The target is an acylphosphatase from Methanosarcinales.

Target sequence: MKTVQIIVTGRVQGVGFRYFTVRCANDLGLCGWVRNLPDGSVETAIQGQGEKIEEMIRLLKQGPGAANVSGLEIKEIESGSEELSGFAMRF

Starting nanobody, numbered sequentially and not by an antibody scheme: EVQLVESGGRLVRTGGSLRLSCAASGYTISFYGMGWFRQAPGKEREVVAAISGVEGTTWYADSVKGRFTISRDNAKNTVYLQMNSLKPEDTAVYYCARMRNIMDNLDLARAYKYWGQGTQVTVSS

The two are predicted to dock like this:
């Protein structure tokens, strides 16, 4: 089980990106959360199997149809991170 | 802590083959874009091959296309550069590097954040 933090930049707020993220994560069985940041980017934490995280990253690079993803920065969170349950939006 | 350790550089004759290895620790290589760079004496460091994170899409500089192959073994957390048909102009210190994961199209931009110490490849006549 692995945990990653991802910062998504581009035209990604106000375009359904957070709902897209929740739906994709649920479909893949991933836990975590997603939120808008004040600088216009979207931050998400994703926890689960490495192969599912790979697919999630691929989906996030694409985004929903109205989005334009210009950048994606990934940081792995070290062992001992809090175990997350479910996948939800945070504010 | 992210660490990259290159190995496999040595002296080979023109036309020979060599495989370089880059052992990564502190992160999962399949999540991040990675590249091989080289620097000959008196020259700037140049990218020779790269592989994108999740998709594993490869990119090669024109000078090595058809001769070099970048690949990875996720189980060993290791990236390789297979170098065939080596030429004297391939002589350089070879570095492996990890991208910041910002660039989707493997742009040659200076997006690489972590670097290995380098391994010397020398191709003799």
């Amino acid at each position: 089980m692995k945990t990653v933090q991802i910062i998504v930049t581009g035209r990604v707020q106000g375009v359904g990106f957070r709902y897209f993220t929740v739906r994709c994560a649920n479909d893949l069985g991933l836990c975590g959360w997603v939120r808008n940041l004040p600088d216009g980017s979207v931050e998400t934490a994703i926890q689960g199997q490495g192969e599912k995280i790979e697919e999630m990253i691929r989906l996030l690079k694409q985004g929903p149809g109205a989005a334009n993803v210009s950048g994606l920065e990934i940081k792995e969170i070290e062992s001992g991170s809090e175990e997350l349950s479910g996948f939800a939006m945070r504010f | 802590e992210v660490q990259l350790v290159e190995s496999g550089g040595r002296l080979v004759r023109t036309g020979g083959s060599l495989r370089l290895s880059c052992a990564a620790s502190g992160y999962t290589i399949s999540f991040y874009g990675m590249g091989w760079f080289r620097q000959a004496p008196g020259k700037e460091r140049e990218v020779v091959a790269a592989i994108s994170g999740v998709e594993g899409t490869t990119w090669y500089a024109d000078s090595v296309k058809g001769r070099f192959t970048i690949s990875r073994d996720n189980a060993k957390n290791t990236v390789y550069l297979q170098m065939n048909s080596l030429k004297p102009e391939d002589t350089a210190v070879y570095y492996c590097a990890r991208m910041r994961n910002i660039m989707d199209n493997l742009d040659l931009a200076r997006a690489y954040k972590y670097w290995g110490q380098g391994t010397q490849v020398t191709v003799s006549s």

Every structure and every effect on binding described here is a computational prediction, not a measurement.

## Variant 1: N101→S

N101, in the nanobody's CDR3 loop, rests against I74 on one of the target's strands. With serine in its place, predicted affinity decreases, and the starting design remains the best so far.

The variant has no reliably modelled binding position, so its contacts are uncertain. Serine is still polar but shorter than asparagine, and it may simply cover less of the strand.

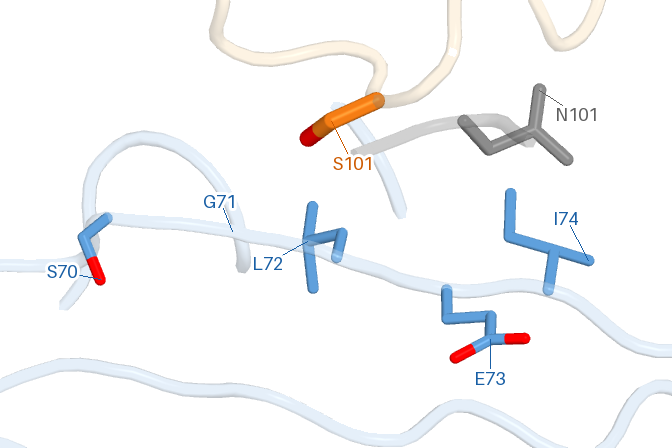
N101→S beside target residues S70 to I74, with the old side chain in gray, the new one in orange and the target's residues in blue. These views use one predicted model apiece and draw its polar contacts as dashes; the text follows the consensus of the predictions, so the two can differ.

## Variant 2: T28→H

T28 in CDR1 hydrogen-bonds to the target's K2 and E76, and its backbone also bonds to E76. The modelled interface deteriorates when it becomes histidine, so threonine stays.

No dependable arrangement of the complex emerges. Threonine's small hydroxyl can both accept a hydrogen bond from lysine and donate one to glutamate, and a bulkier ring probably cannot reproduce that geometry.

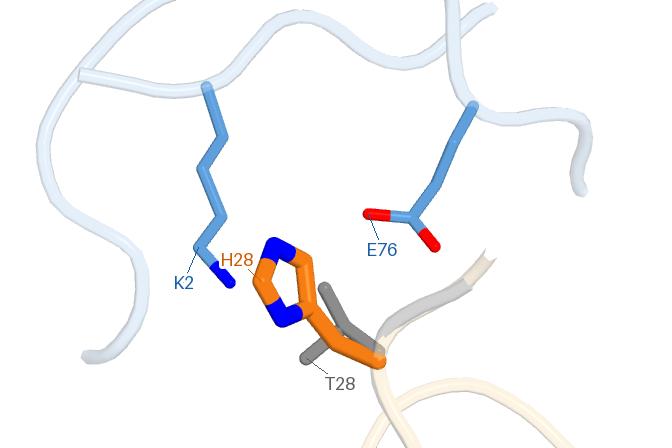
T28→H with target K2 and E76, the variant overlaid on the earlier design's pose.

## Variant 3: D104→Y

This substitution puts a large aromatic side chain in place of D104, a CDR3 residue with no consistent contact with the target. Predicted affinity decreases, and the tyrosine is dropped.

The nanobody's placement becomes uncertain, and the original contacts do not explain why. The aspartate might help shape CDR3, or the tyrosine might crowd the loop.

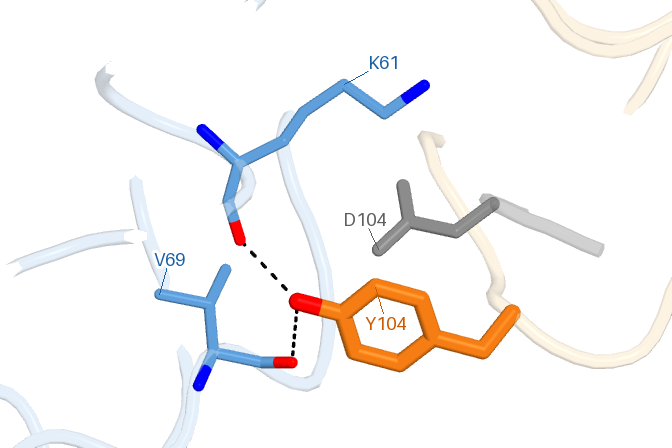
D104→Y shown with target K61 and V69.

## Variant 4: R100→D

R100 in CDR3 lies against the target's E73, and aspartate both shortens the side chain and reverses its charge. The modelled interface improves greatly, making this the best design so far.

D100 only grazes target L72 and E73, while its neighbor N101 gains a contact with target G71. Charge alone would suggest the opposite result, but the arginine was not modelled in a salt bridge with E73. Removing its bulk may let the loop settle more comfortably along the strand.

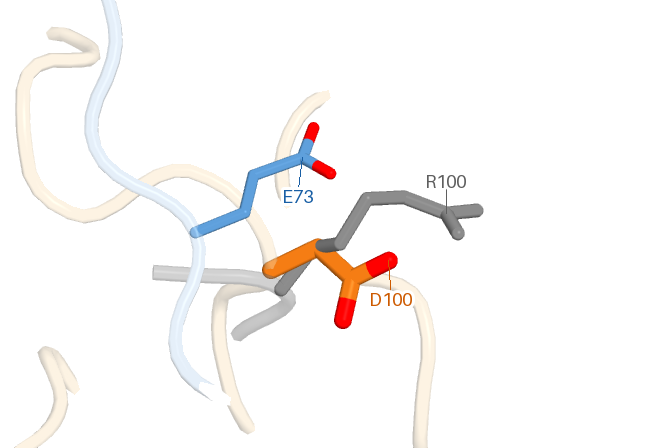
R100→D next to target E73.

## Variant 5: R110→E

With D100 carried forward, glutamate replaces R110, a CDR3 residue that makes no lasting contact with the target. Predicted affinity is essentially unchanged, and the best design so far keeps its arginine.

E110 does not engage the target either. The nanobody's F31 loses its contact with target K2, at no evident cost. Position 110 seems too far from the interface for this charge reversal to matter.

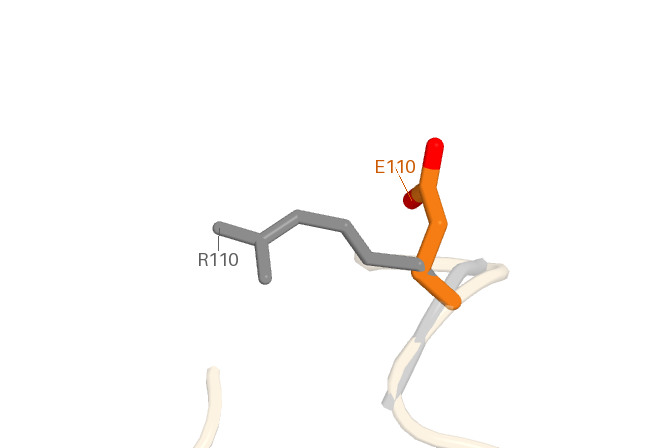
R110→E, with no target residue near enough to be drawn.

## Variant 6: N101→R

In the best design so far, N101 sits against target G71 and hydrogen-bonds to the backbone of target L72. Substituting arginine brings a large decrease in predicted affinity, so the asparagine is retained.

R101 reaches out to hydrogen-bond with target T9 and leans on E73, giving up the backbone bond. The nanobody's I102 picks up target I74, but F31 loses target K2 and V4, and M103 loses target K61. The long side chain appears to shift the nanobody, costing more than its new contacts return.

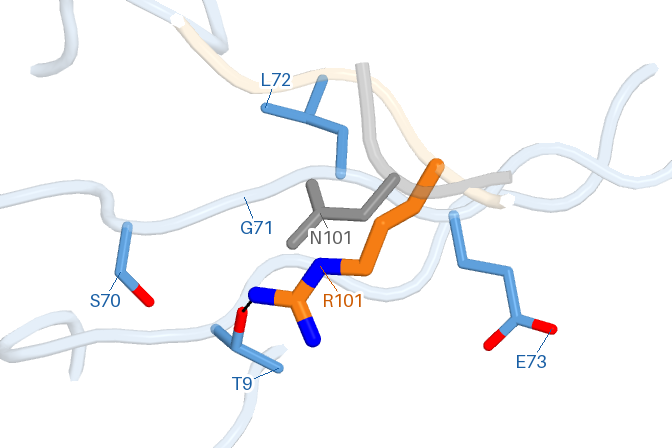
N101→R with target T9 and S70 to E73.

## Variant 7: G53→A

G53 in CDR2 makes only glancing contact with K61 on the target's helix. Alanine adds a single methyl group. The modelled interface improves, and A53 joins D100 in the best design so far.

The backbone of A53 now hydrogen-bonds to target K61. Alanine allows fewer backbone conformations than glycine, so the methyl group probably helps indirectly, by holding the loop in a shape that suits this bond.

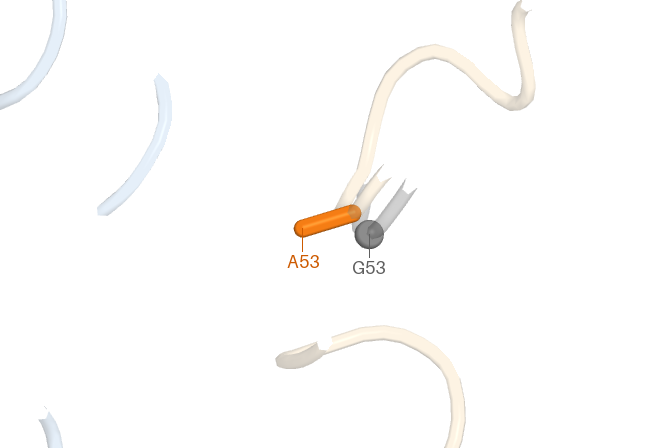
Close-up of G53→A, with no target residue drawn.

## Variant 8: S30→H

The nanobody's S30, in CDR1, hydrogen-bonds to E54 on the target's helix. With histidine here, predicted affinity decreases sharply, and the substitution is discarded.

The prediction no longer settles on a trustworthy complex. Histidine can bond to glutamate in principle, so size is the likelier problem: a ring may not fit where a short hydroxyl does.

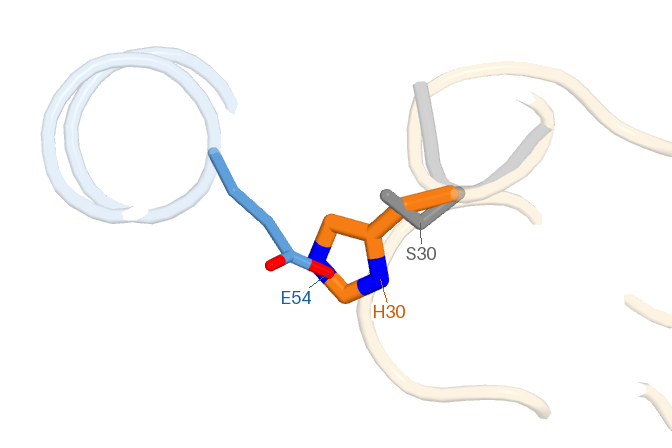
S30→H and target E54, the variant superimposed on the earlier design's pose.

## Variant 9: N101→R with A53 present

Arginine is tried at position 101 again, now in the design carrying A53. Here N101 touches target G71 and E73 and bonds to the L72 backbone. The modelled interface deteriorates severely, and N101 stays.

As before, R101 bonds to target T9 and contacts E73, and I102 gains target I74. The nanobody's E55 also meets target R58, but M103 comes away from target K61, V69 and S70. In both backgrounds arginine sacrifices the L72 backbone bond and disturbs M103, which suggests that it pulls CDR3 out of its close fit.

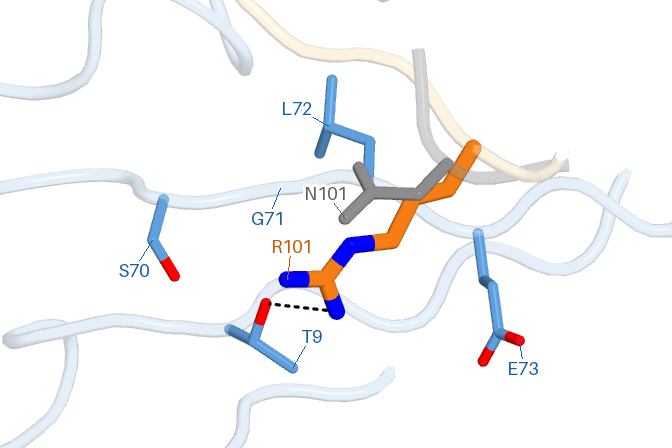
N101→R in the A53 background, with target T9 and S70 to E73.

## Variant 10: V54→F

V54 in CDR2 nestles against the target's helix at E54, I57 and R58. Phenylalanine keeps the position hydrophobic and makes it much larger. The result is a steep decrease in predicted affinity, and the best design so far is unchanged.

F54 still touches target E54 and I57 but trades R58 for I74. CDR1 suffers too: T28 loses its hydrogen bond to target K2, S30 loses its bond to target E54, and F31 parts from target V4. The ring seems to wedge between helix and strand and displace the neighboring loop.

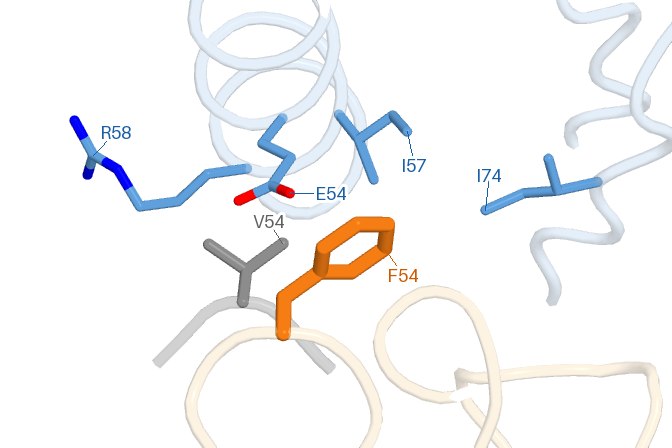
V54→F among target E54, I57, R58 and I74.

## Variant 11: E55→G

E55 in CDR2 forms a salt bridge with target K61, and glycine removes its side chain entirely. The modelled interface deteriorates greatly, so the glutamate is kept.

This variant cannot be placed on the target with any certainty. Losing the charge pair is the most direct explanation, though glycine's flexibility may also loosen the loop.

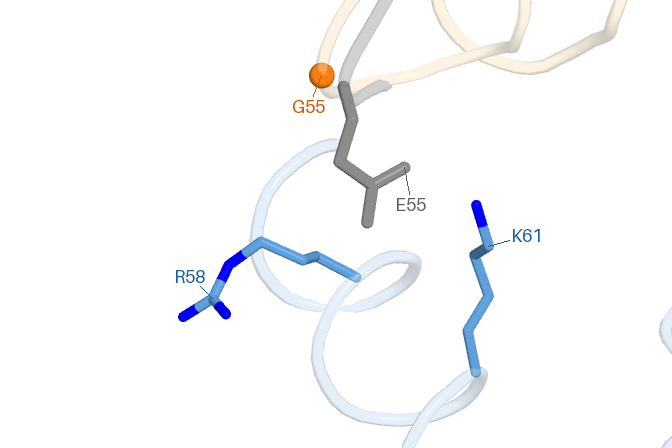
E55→G with target R58 and K61, the variant overlaid on the earlier design's pose.

## Variant 12: F31→Q

F31 in CDR1 spans the target's helix and strands, touching I53, E54 and I57 on one side and K2, V4 and E76 on the other. When polar glutamine takes its place, predicted affinity decreases by a wide margin, and the variant is set aside.

There is no reliable model of the new contacts. The target's valine and isoleucines offer a greasy surface, which an amide is probably poorly suited to cover.

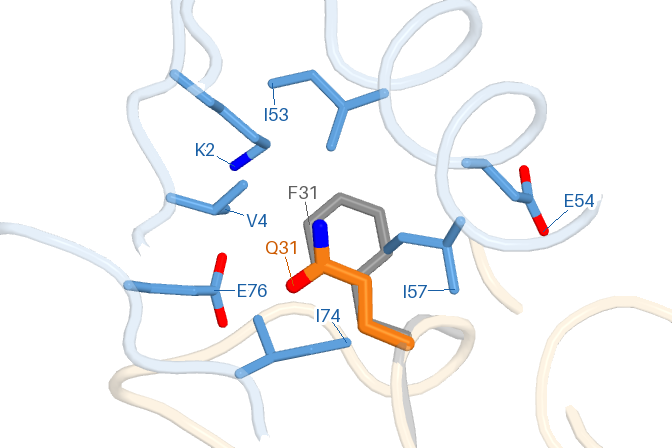
F31→Q, superimposed on the earlier design's pose, with target K2, V4, I53, E54, I57, I74 and E76.

## Variant 13: F31→L

The same F31, lying between the target's helix and strands, now becomes leucine, which is hydrophobic but smaller and branched. The modelled interface deteriorates sharply, and phenylalanine remains.

L31 holds on to target E76 alone. Taken with the glutamine variant, this suggests that hydrophobicity is not enough, and that the site needs the reach and flat face of the ring.

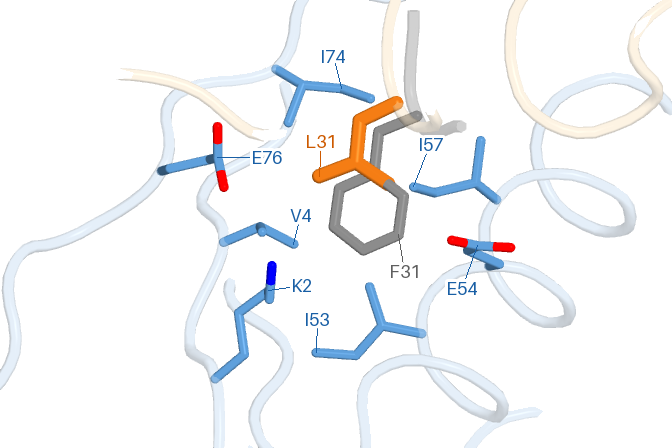
F31→L with target K2, V4, I53, E54, I57, I74 and E76.

## Variant 14: V54→I

Isoleucine adds one carbon to the nanobody's V54, which contacts target E54, I57 and R58. Predicted affinity decreases, so valine keeps its place.

I54 touches the same residues, so the contacts do not account for the loss. A tight space would fit both substitutions at this position, with a little extra bulk costing something and phenylalanine costing much more.

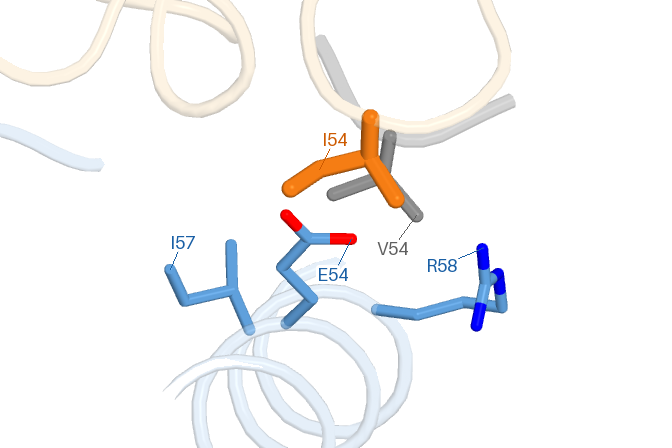
V54→I against target E54, I57 and R58.

## Variant 15: Y32→D

Y32 in CDR1 lies against target I74 and hydrogen-bonds to its backbone. Swapping it for aspartate causes a large decrease in predicted affinity, and the substitution is not carried forward.

The binding position becomes unclear. Aspartate is probably too short to reach the strand and has no ring to lay over the isoleucine. It also brings negative charge near target E76.

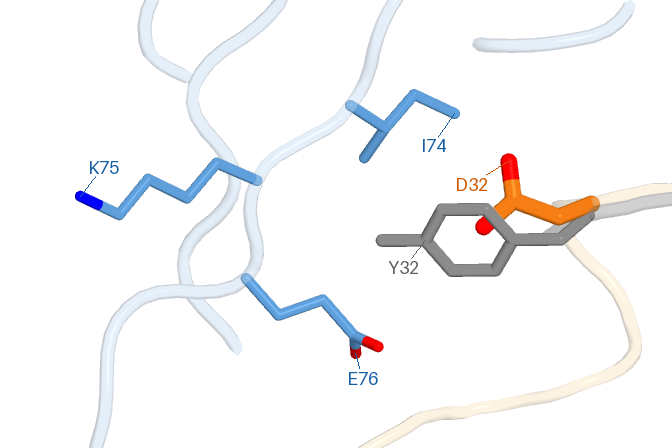
Y32→D with target I74, K75 and E76, the variant overlaid on the earlier design's pose.

## Variant 16: M34→H

M34, at the end of CDR1, has no persistent contact with the target. With histidine there, the modelled interface improves, and this becomes the best design so far.

H34 makes no regular target contact either, so the interface offers no direct explanation. This position usually faces into a nanobody's core, and histidine may alter how CDR1 is supported, but that is conjecture.

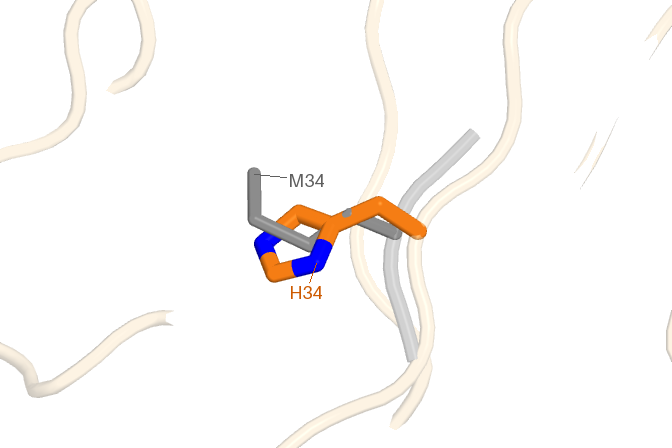
M34→H, with no target residue near enough to be drawn.

## The final design

The overall best design carries M34→H, G53→A and R100→D. Its predicted affinity is much higher than that of the starting nanobody, and its interface is modelled with confidence.

Final sequence: EVQLVESGGRLVRTGGSLRLSCAASGYTISFYGHGWFRQAPGKEREVVAAISAVEGTTWYADSVKGRFTISRDNAKNTVYLQMNSLKPEDTAVYYCARMDNIMDNLDLARAYKYWGQGTQVTVSS

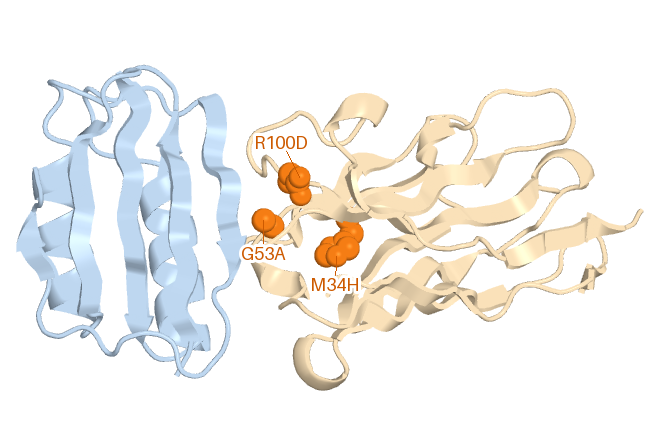
The whole final complex, with the target in pale blue, the nanobody in pale orange and the side chains of H34, A53 and D100 as orange spheres.

## What this target wants from a binder

The predictions favor a binder that covers both the target's helix and the neighboring strands. In CDR1, that means phenylalanine at 31 to span the hydrophobic patch around target V4, I53 and I57, and tyrosine at 32 to cover target I74 and bond to its backbone and to E76. Small hydroxyl side chains suit positions 28 and 30, where they meet target K2, E76 and E54.

In CDR2, the favored residues are a compact valine at 54 against the helix, with alanine at 53 and glutamate at 55 both engaging target K61. In CDR3, N101 and the backbone of I102 hydrogen-bond to the backbone of target L72, while M103 lies across target K61 and V69 to L72, although positions 102 and 103 were never varied. Aspartate is preferred to arginine at 100, and histidine to methionine at 34, possibly through their effects on loop shape.

The predictions argue against added bulk at 28, 30 and 54, against smaller nonaromatic residues at 31 and 32, and against removing the charged side chain at 55. They also disfavor serine or arginine at 101 and tyrosine at 104. Every gain in predicted affinity here comes from a position with little or no direct contact, with the main contact residues left in place.